The target is a bacterial response regulator.

Target sequence: MIKRILVIDDDEAIRKVFLLALEGTSFQVDTVSSGEKGIEMVQEQSYDLIYIDLKMPGMNGVDTLKKIRKINPDIPVYIITAYYGEFADQLTKAQADGLNFELMMKPLTMDQIVCLTRGILEGSTLY

Starting nanobody, numbered sequentially along the chain: EVKLVESGGGLVQPGGSLRLSCAASGSIFNFIIMGWYRQTPGKQRDLVADIVGGKRPDYGDSVKGRFTISRDNTKNTVYLQMNSLKPEDTAVYYCYGLDGYMEYYWGQGTQVTVSS

The predicted pose of the binder on its target:
């Protein structure tokens, strides 16, 4: 069964980095440029892992995740950010309100993307 | 402290060619992406071309088939061959690089003018 990953990031170069990092894997990677488009993809397709950039124009990563959780409460989600301080209050409140996600702090390398993704999607078969 | 230095811009007639180059100075930084954006007055910056992992060129729709990007990873240098230039290609061309920590680096820009 092919695992599907969704990457939500308004930065085109970052989306290319995810595609490059994961191209040697068997995973199918979809990328979208906005929270709104990400929500549409989750409504139309099943995903096994979602990466969300925190700072995006319009709908930010926390708001995007809140809407995704109304559609699917269980998909593993990692919010990726260099902007923890700017969003610290919003992230703290979201976690206190029970919003389920993991946080990945930049800097983040391609090797870290591969290792994390395989650990999440293949790790249960390697224990 | 890492600076990207563009060269090769200028004035050219429609149908002509220019070759832009961009080199990282004072560093042995390795960029995973290098390329160009362009900006005309009053408009947002558009991707012209970039090259990912030194091997995967990507082009904006308006330049595909006319422009060629290449990269010399040993020199941290990226090149843009611009052929069949049109007046709408007139813009400031900005070199950029994305490092292994996903941090952006930008050049100061070089003017390309295609006179009609």

Every structure and outcome here is a computed prediction, not a laboratory measurement.

## Round 1

Problem: What does p.Val52Lys/p.Tyr101His, in CDR2 and CDR3, do to the starting design, our first parent?

Solution: Predicted binding is much weaker, with no reliable pose. Val52 lay against target Lys16 and Leu20, and Tyr101 against target Pro107 and Thr109. A lysine beside Lys16 could be repelled, but either swap may be responsible.

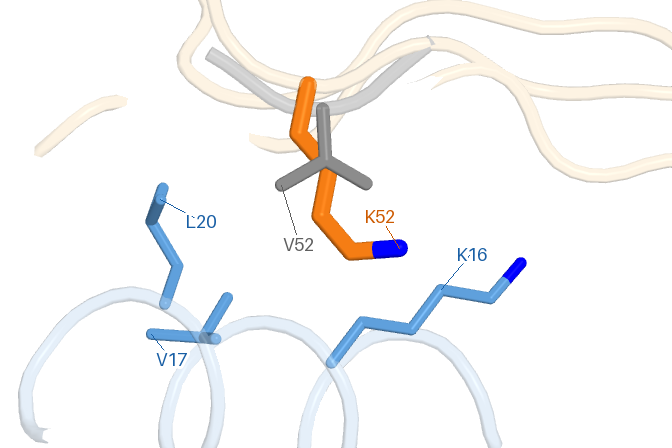
Binder p.Val52Lys on the parent's pose near Lys16, Val17 and Leu20, with the old side chain gray, the new orange and target residues blue. The close-ups each come from a single predicted structure, whose polar contacts are dashed; the text counts only contacts that most of the models share.

## Round 2

Problem: How does p.Asp58Glu/p.Leu98Gly, in CDR2 and CDR3, fare?

Solution: It is predicted to be strongly deleterious, leaving the pose uncertain. Asp58 formed a salt bridge with target Lys16, near like-charged Glu12, while Leu98 touched target Ala13 and Ile14. Glutamate lengthens the acid and glycine removes a hydrophobic side chain; either could hurt.

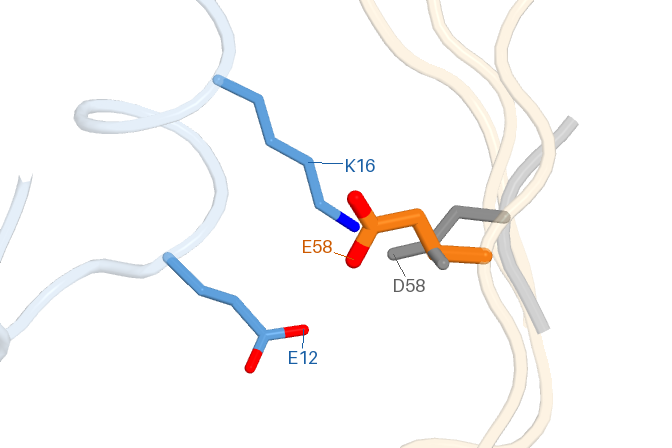
Binder p.Asp58Glu near target Glu12 and Lys16.

## Round 3

Problem: What follows from p.Ile32Leu/p.Ile33Leu/p.Met102Ser, in CDR1 and CDR3?

Solution: The predicted effect is strongly positive, making this the parent. The pose shifts. Leu32 keeps target Val17 and trades Met110 for Leu108 and Thr109, while Leu33 stays on Ala13. Ser102 retains target Ile14, gives up Val17 and Ile113, and hydrogen-bonds to Lys106.

Binder Val52 and Lys55 now reach target Met110, and Gly100 forms a backbone hydrogen bond with target Leu108. Binder Asp58 also moves away from target Glu12. The whole fit may be better, but no single swap can take the credit.

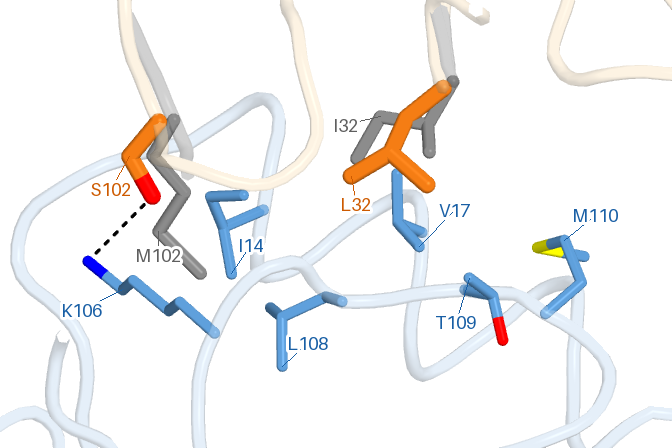
Binder p.Ile32Leu/p.Met102Ser, with the old binder laid onto the new pose, near target Ile14, Val17, Lys106, Leu108 and Met110.

## Round 4

Problem: Does CDR2 benefit from p.Asp50Trp/p.Arg56Lys?

Solution: The variant underperforms badly in silico. Asp50 and Arg56 formed salt bridges with target Lys16 and Glu23, respectively. Trp50 instead rests against Glu12, Ala13 and Lys16, and Lys56 only grazes Leu20. Added bulk apparently cannot replace the lost charge pairs.

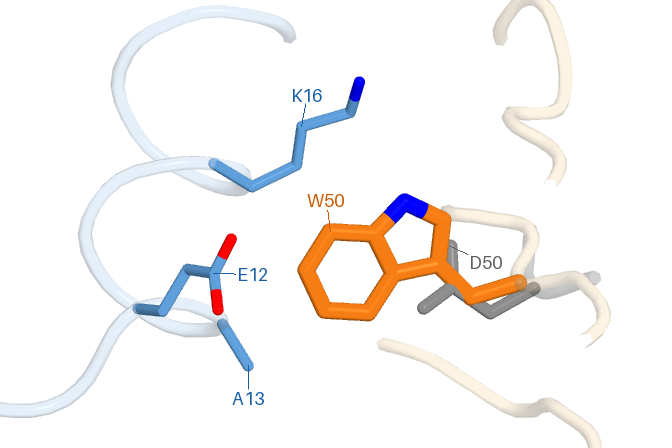
Binder p.Asp50Trp near target Glu12, Ala13 and Lys16.

## Round 5

Problem: What does p.Lys55Arg do in CDR2?

Solution: It is predicted to be neutral, so the parent stays. Both long side chains lie against target Leu20 and Met110. Arginine adds a hydrogen bond to the Leu20 backbone, without evident benefit.

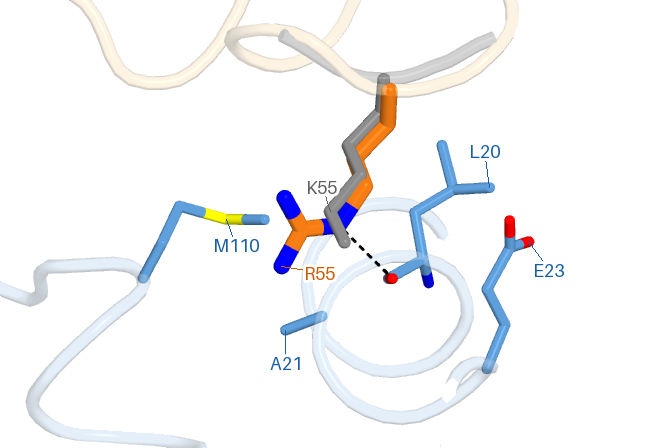
Binder p.Lys55Arg near target Leu20, Ala21, Glu23 and Met110.

## Round 6

Problem: How does p.Tyr96Val/p.Tyr104His, at either end of CDR3, compare with the parent?

Solution: Predicted binding is stronger, and both swaps carry forward. His104 touches and hydrogen-bonds to target Asp11 as tyrosine did, and neither residue at 96 contacts the target steadily. Binder Asp50 nestles against target Lys16, but the contacts hardly explain the gain.

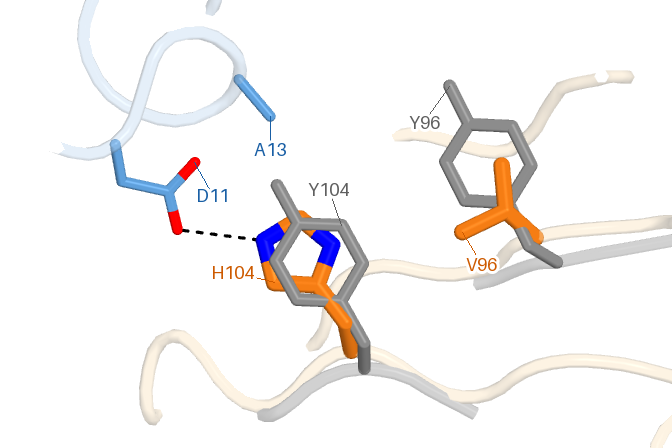
Binder p.Tyr96Val/p.Tyr104His with target Asp11 and Ala13.

## Round 7

Problem: What comes of p.Asp50Ser/p.Asp58Ser/p.Gly100Arg, across CDR2 and CDR3?

Solution: It is computed to be highly unfavorable, and no dependable pose emerges. The serines remove the acids paired with target Lys16, while arginine adds bulk where Gly100 bonded to the backbone of target Leu108. Either disruption might suffice.

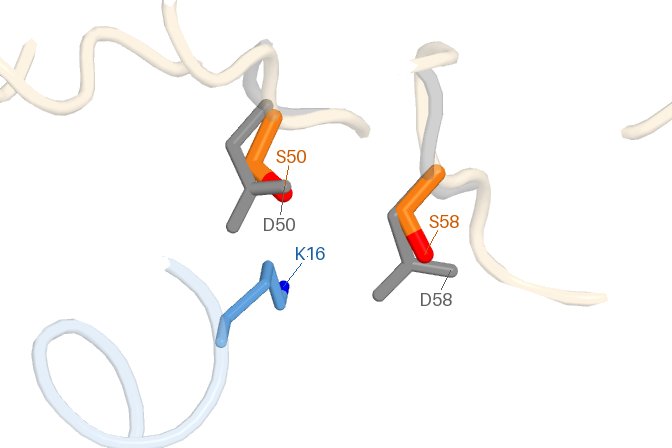
Binder p.Asp50Ser/p.Asp58Ser on the parent's pose near target Lys16.

## Round 8

Problem: What is the effect of p.Asp58Leu in CDR2?

Solution: The predicted effect is negative. Leucine touches target Lys16 but cannot form aspartate's salt bridge. This lone swap suggests that the charge matters even with binder Asp50 still present.

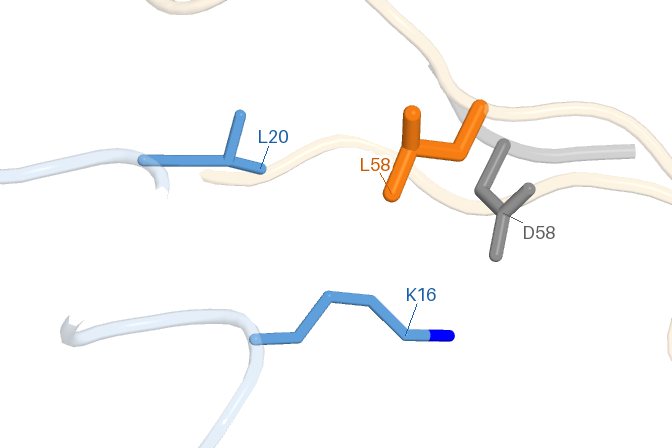
Binder p.Asp58Leu near target Lys16 and Leu20.

## Round 9

Problem: How does p.Lys55Arg behave in the current parent?

Solution: Predicted binding is essentially unchanged, and the swap is dropped. Arginine again keeps target Leu20 and Met110 and adds a bond to the Leu20 backbone. The two basic residues seem interchangeable in this setting.

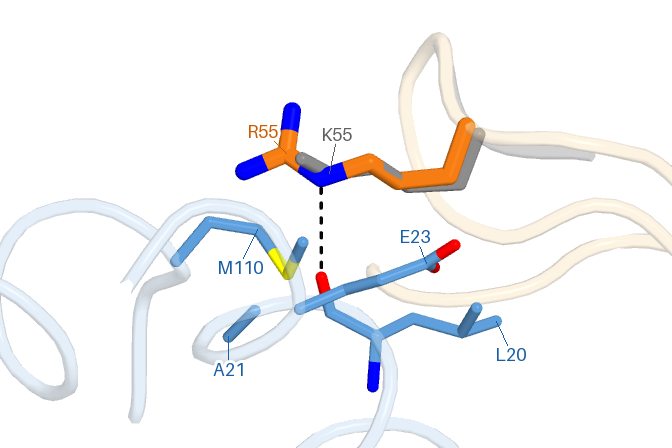
Binder p.Lys55Arg beside target Leu20, Ala21, Glu23 and Met110.

## Round 10

Problem: What does p.Leu32Ala/p.Leu98Met/p.Tyr101Asn do in CDR1 and CDR3?

Solution: Predicted binding is far weaker, and the binder cannot be placed reliably. Leu32 covered target Val17, Leu108 and Thr109; Leu98 met Ala13 and Ile14; Tyr101 lay along Lys106 and Pro107. Shrinking 32 and 101 plausibly sacrifices packing, although methionine's share is unknown.

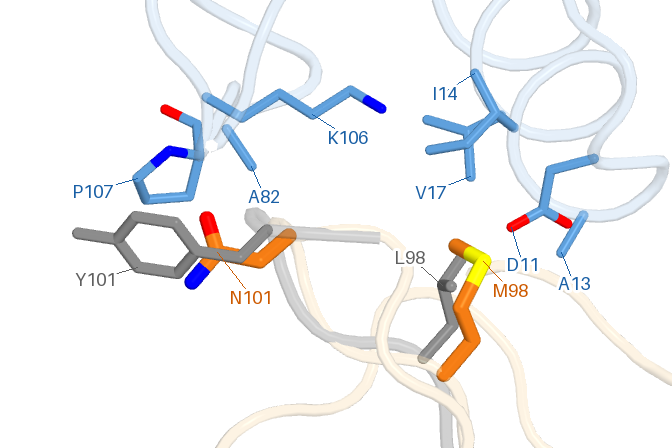
Binder p.Leu98Met/p.Tyr101Asn near target Ala13, Ile14, Lys106 and Pro107.

## Round 11

Problem: What happens when p.His104Tyr restores the original CDR3 residue?

Solution: The swap is predicted to be neutral, and histidine stays. Either ring touches and hydrogen-bonds to target Asp11. This points to Val96 as the source of the round 6 gain, perhaps through an effect on loop shape.

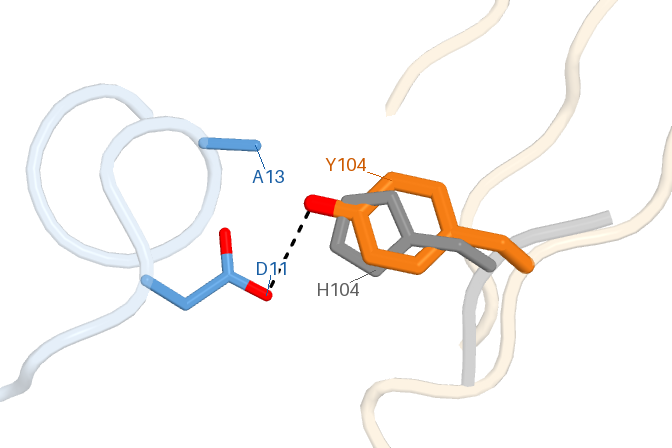
Binder p.His104Tyr near target Asp11 and Ala13.

## Round 12

Problem: How does p.Leu98Val, in CDR3, perform?

Solution: It outperforms the parent in silico and replaces it. Valine keeps target Ala13 but loses leucine's contact with Ile14, so contacts alone do not explain the gain. A shorter, branched side chain may fit more comfortably against this helix.

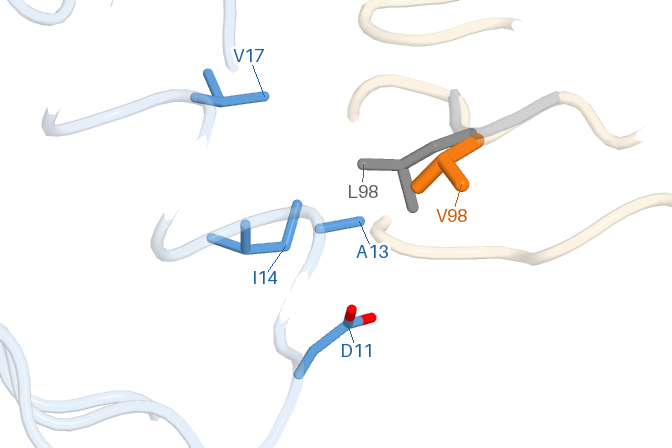
Binder p.Leu98Val near target Asp11, Ala13, Ile14 and Val17.

## Round 13

Problem: What does p.Lys55Ile bring to CDR2?

Solution: It is computed to be unfavorable. In this parent, Lys55 hydrogen-bonds to the backbone of target Leu20 and lies against Leu20 and Met110. Isoleucine merely brushes Leu20, suggesting that the position needs reach and a polar tip.

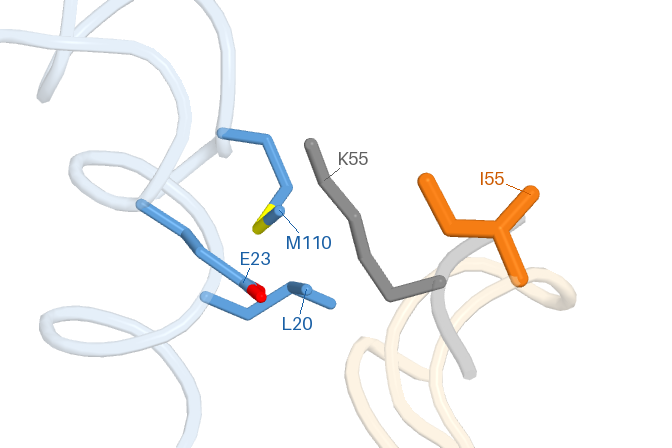
Binder p.Lys55Ile near target Leu20, Glu23 and Met110.

## Round 14

Problem: How does p.Lys55Arg/p.Asp58Leu/p.His104Tyr fare across CDR2 and CDR3?

Solution: The predicted effect is strongly negative. Arg55 extends its hydrogen bonding to the backbone of target Ala21, and Tyr104 keeps Asp11. Leu58 touches target Lys16 and Leu20 but forfeits the salt bridge, a likely contributor given round 8.

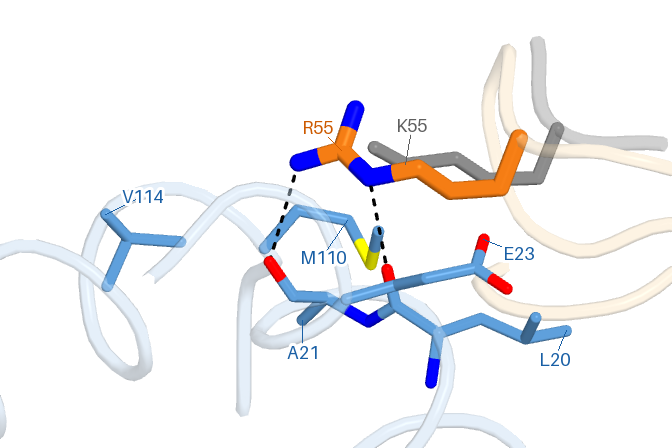
Binder p.Lys55Arg near target Leu20, Ala21, Met110 and Val114.

## Round 15

Problem: What about p.Asp58Leu/p.His104Tyr, leaving Lys55 in place?

Solution: This underperforms the parent in silico. Tyr104 holds target Asp11, so the missing salt bridge between position 58 and target Lys16 is the probable cause. The loss is smaller than in round 14, hinting that Arg55 is costly in that combination, though its contacts do not show why.

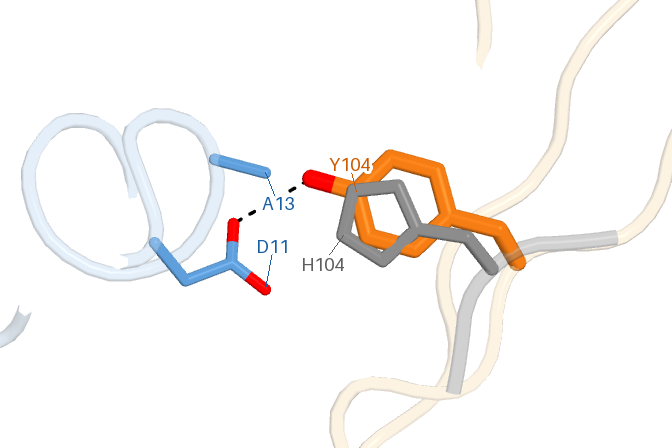
Binder p.His104Tyr beside target Asp11 and Ala13.

## Round 16

Problem: What does p.Gly100His do in CDR3?

Solution: It is predicted to be strongly deleterious. Histidine preserves the backbone bond to target Leu108 and adds contact with Pro107, Leu108 and Thr109, but binder Leu32 loses Leu108. A side chain here may crowd the interface or strain a turn that suits glycine.

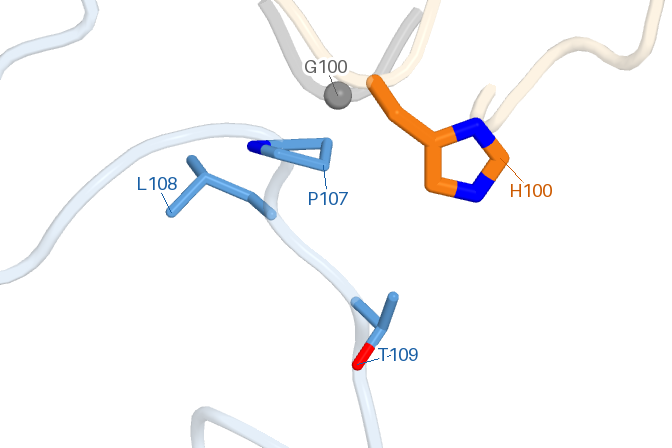
Binder p.Gly100His near target Pro107, Leu108 and Thr109.

## What the target wants

The best design comes from round 12 and carries p.Ile32Leu/p.Ile33Leu/p.Tyr96Val/p.Leu98Val/p.Met102Ser/p.Tyr104His. Its interface is confidently modelled, and its predicted binding is much stronger than the starting design's.

Final sequence: EVKLVESGGGLVQPGGSLRLSCAASGSIFNFLLMGWYRQTPGKQRDLVADIVGGKRPDYGDSVKGRFTISRDNTKNTVYLQMNSLKPEDTAVYYCVGVDGYSEHYWGQGTQVTVSS

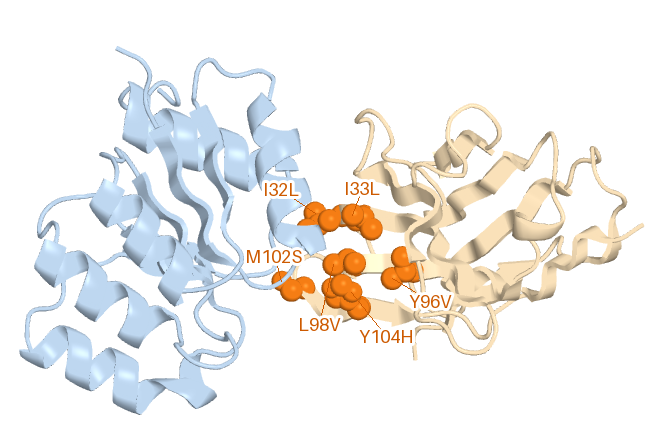
The final complex, with the target pale blue, the binder pale orange and side chains changed from the start as orange spheres.

Along the target helix spanning Ala13 to Glu23, the predictions favor complementary charges around a hydrophobic patch. Binder Asp50 and Asp58 pair with Lys16, and Arg56 with Glu23. Binder Leu32 and Val52 cover Val17, while Leu33 and a compact Val98 meet Ala13. Position 55 suits a long, basic side chain reaching Leu20 and Met110, with lysine the safer choice.

At the target's loops, the predictions favor binder Gly100 against the Leu108 backbone, Tyr101 along Pro107, Ser102 bonded to Lys106, and histidine or tyrosine at 104 for Asp11. Valine seems preferable at 96, despite lacking steady contact. Support for positions 32, 33, 50, 52, 56, 101 and 102 rests on contacts and combined swaps only.

The predictions argue against removing the acids facing Lys16, putting a short hydrophobe at 55, or adding bulk at 100, even when a swap creates new contacts.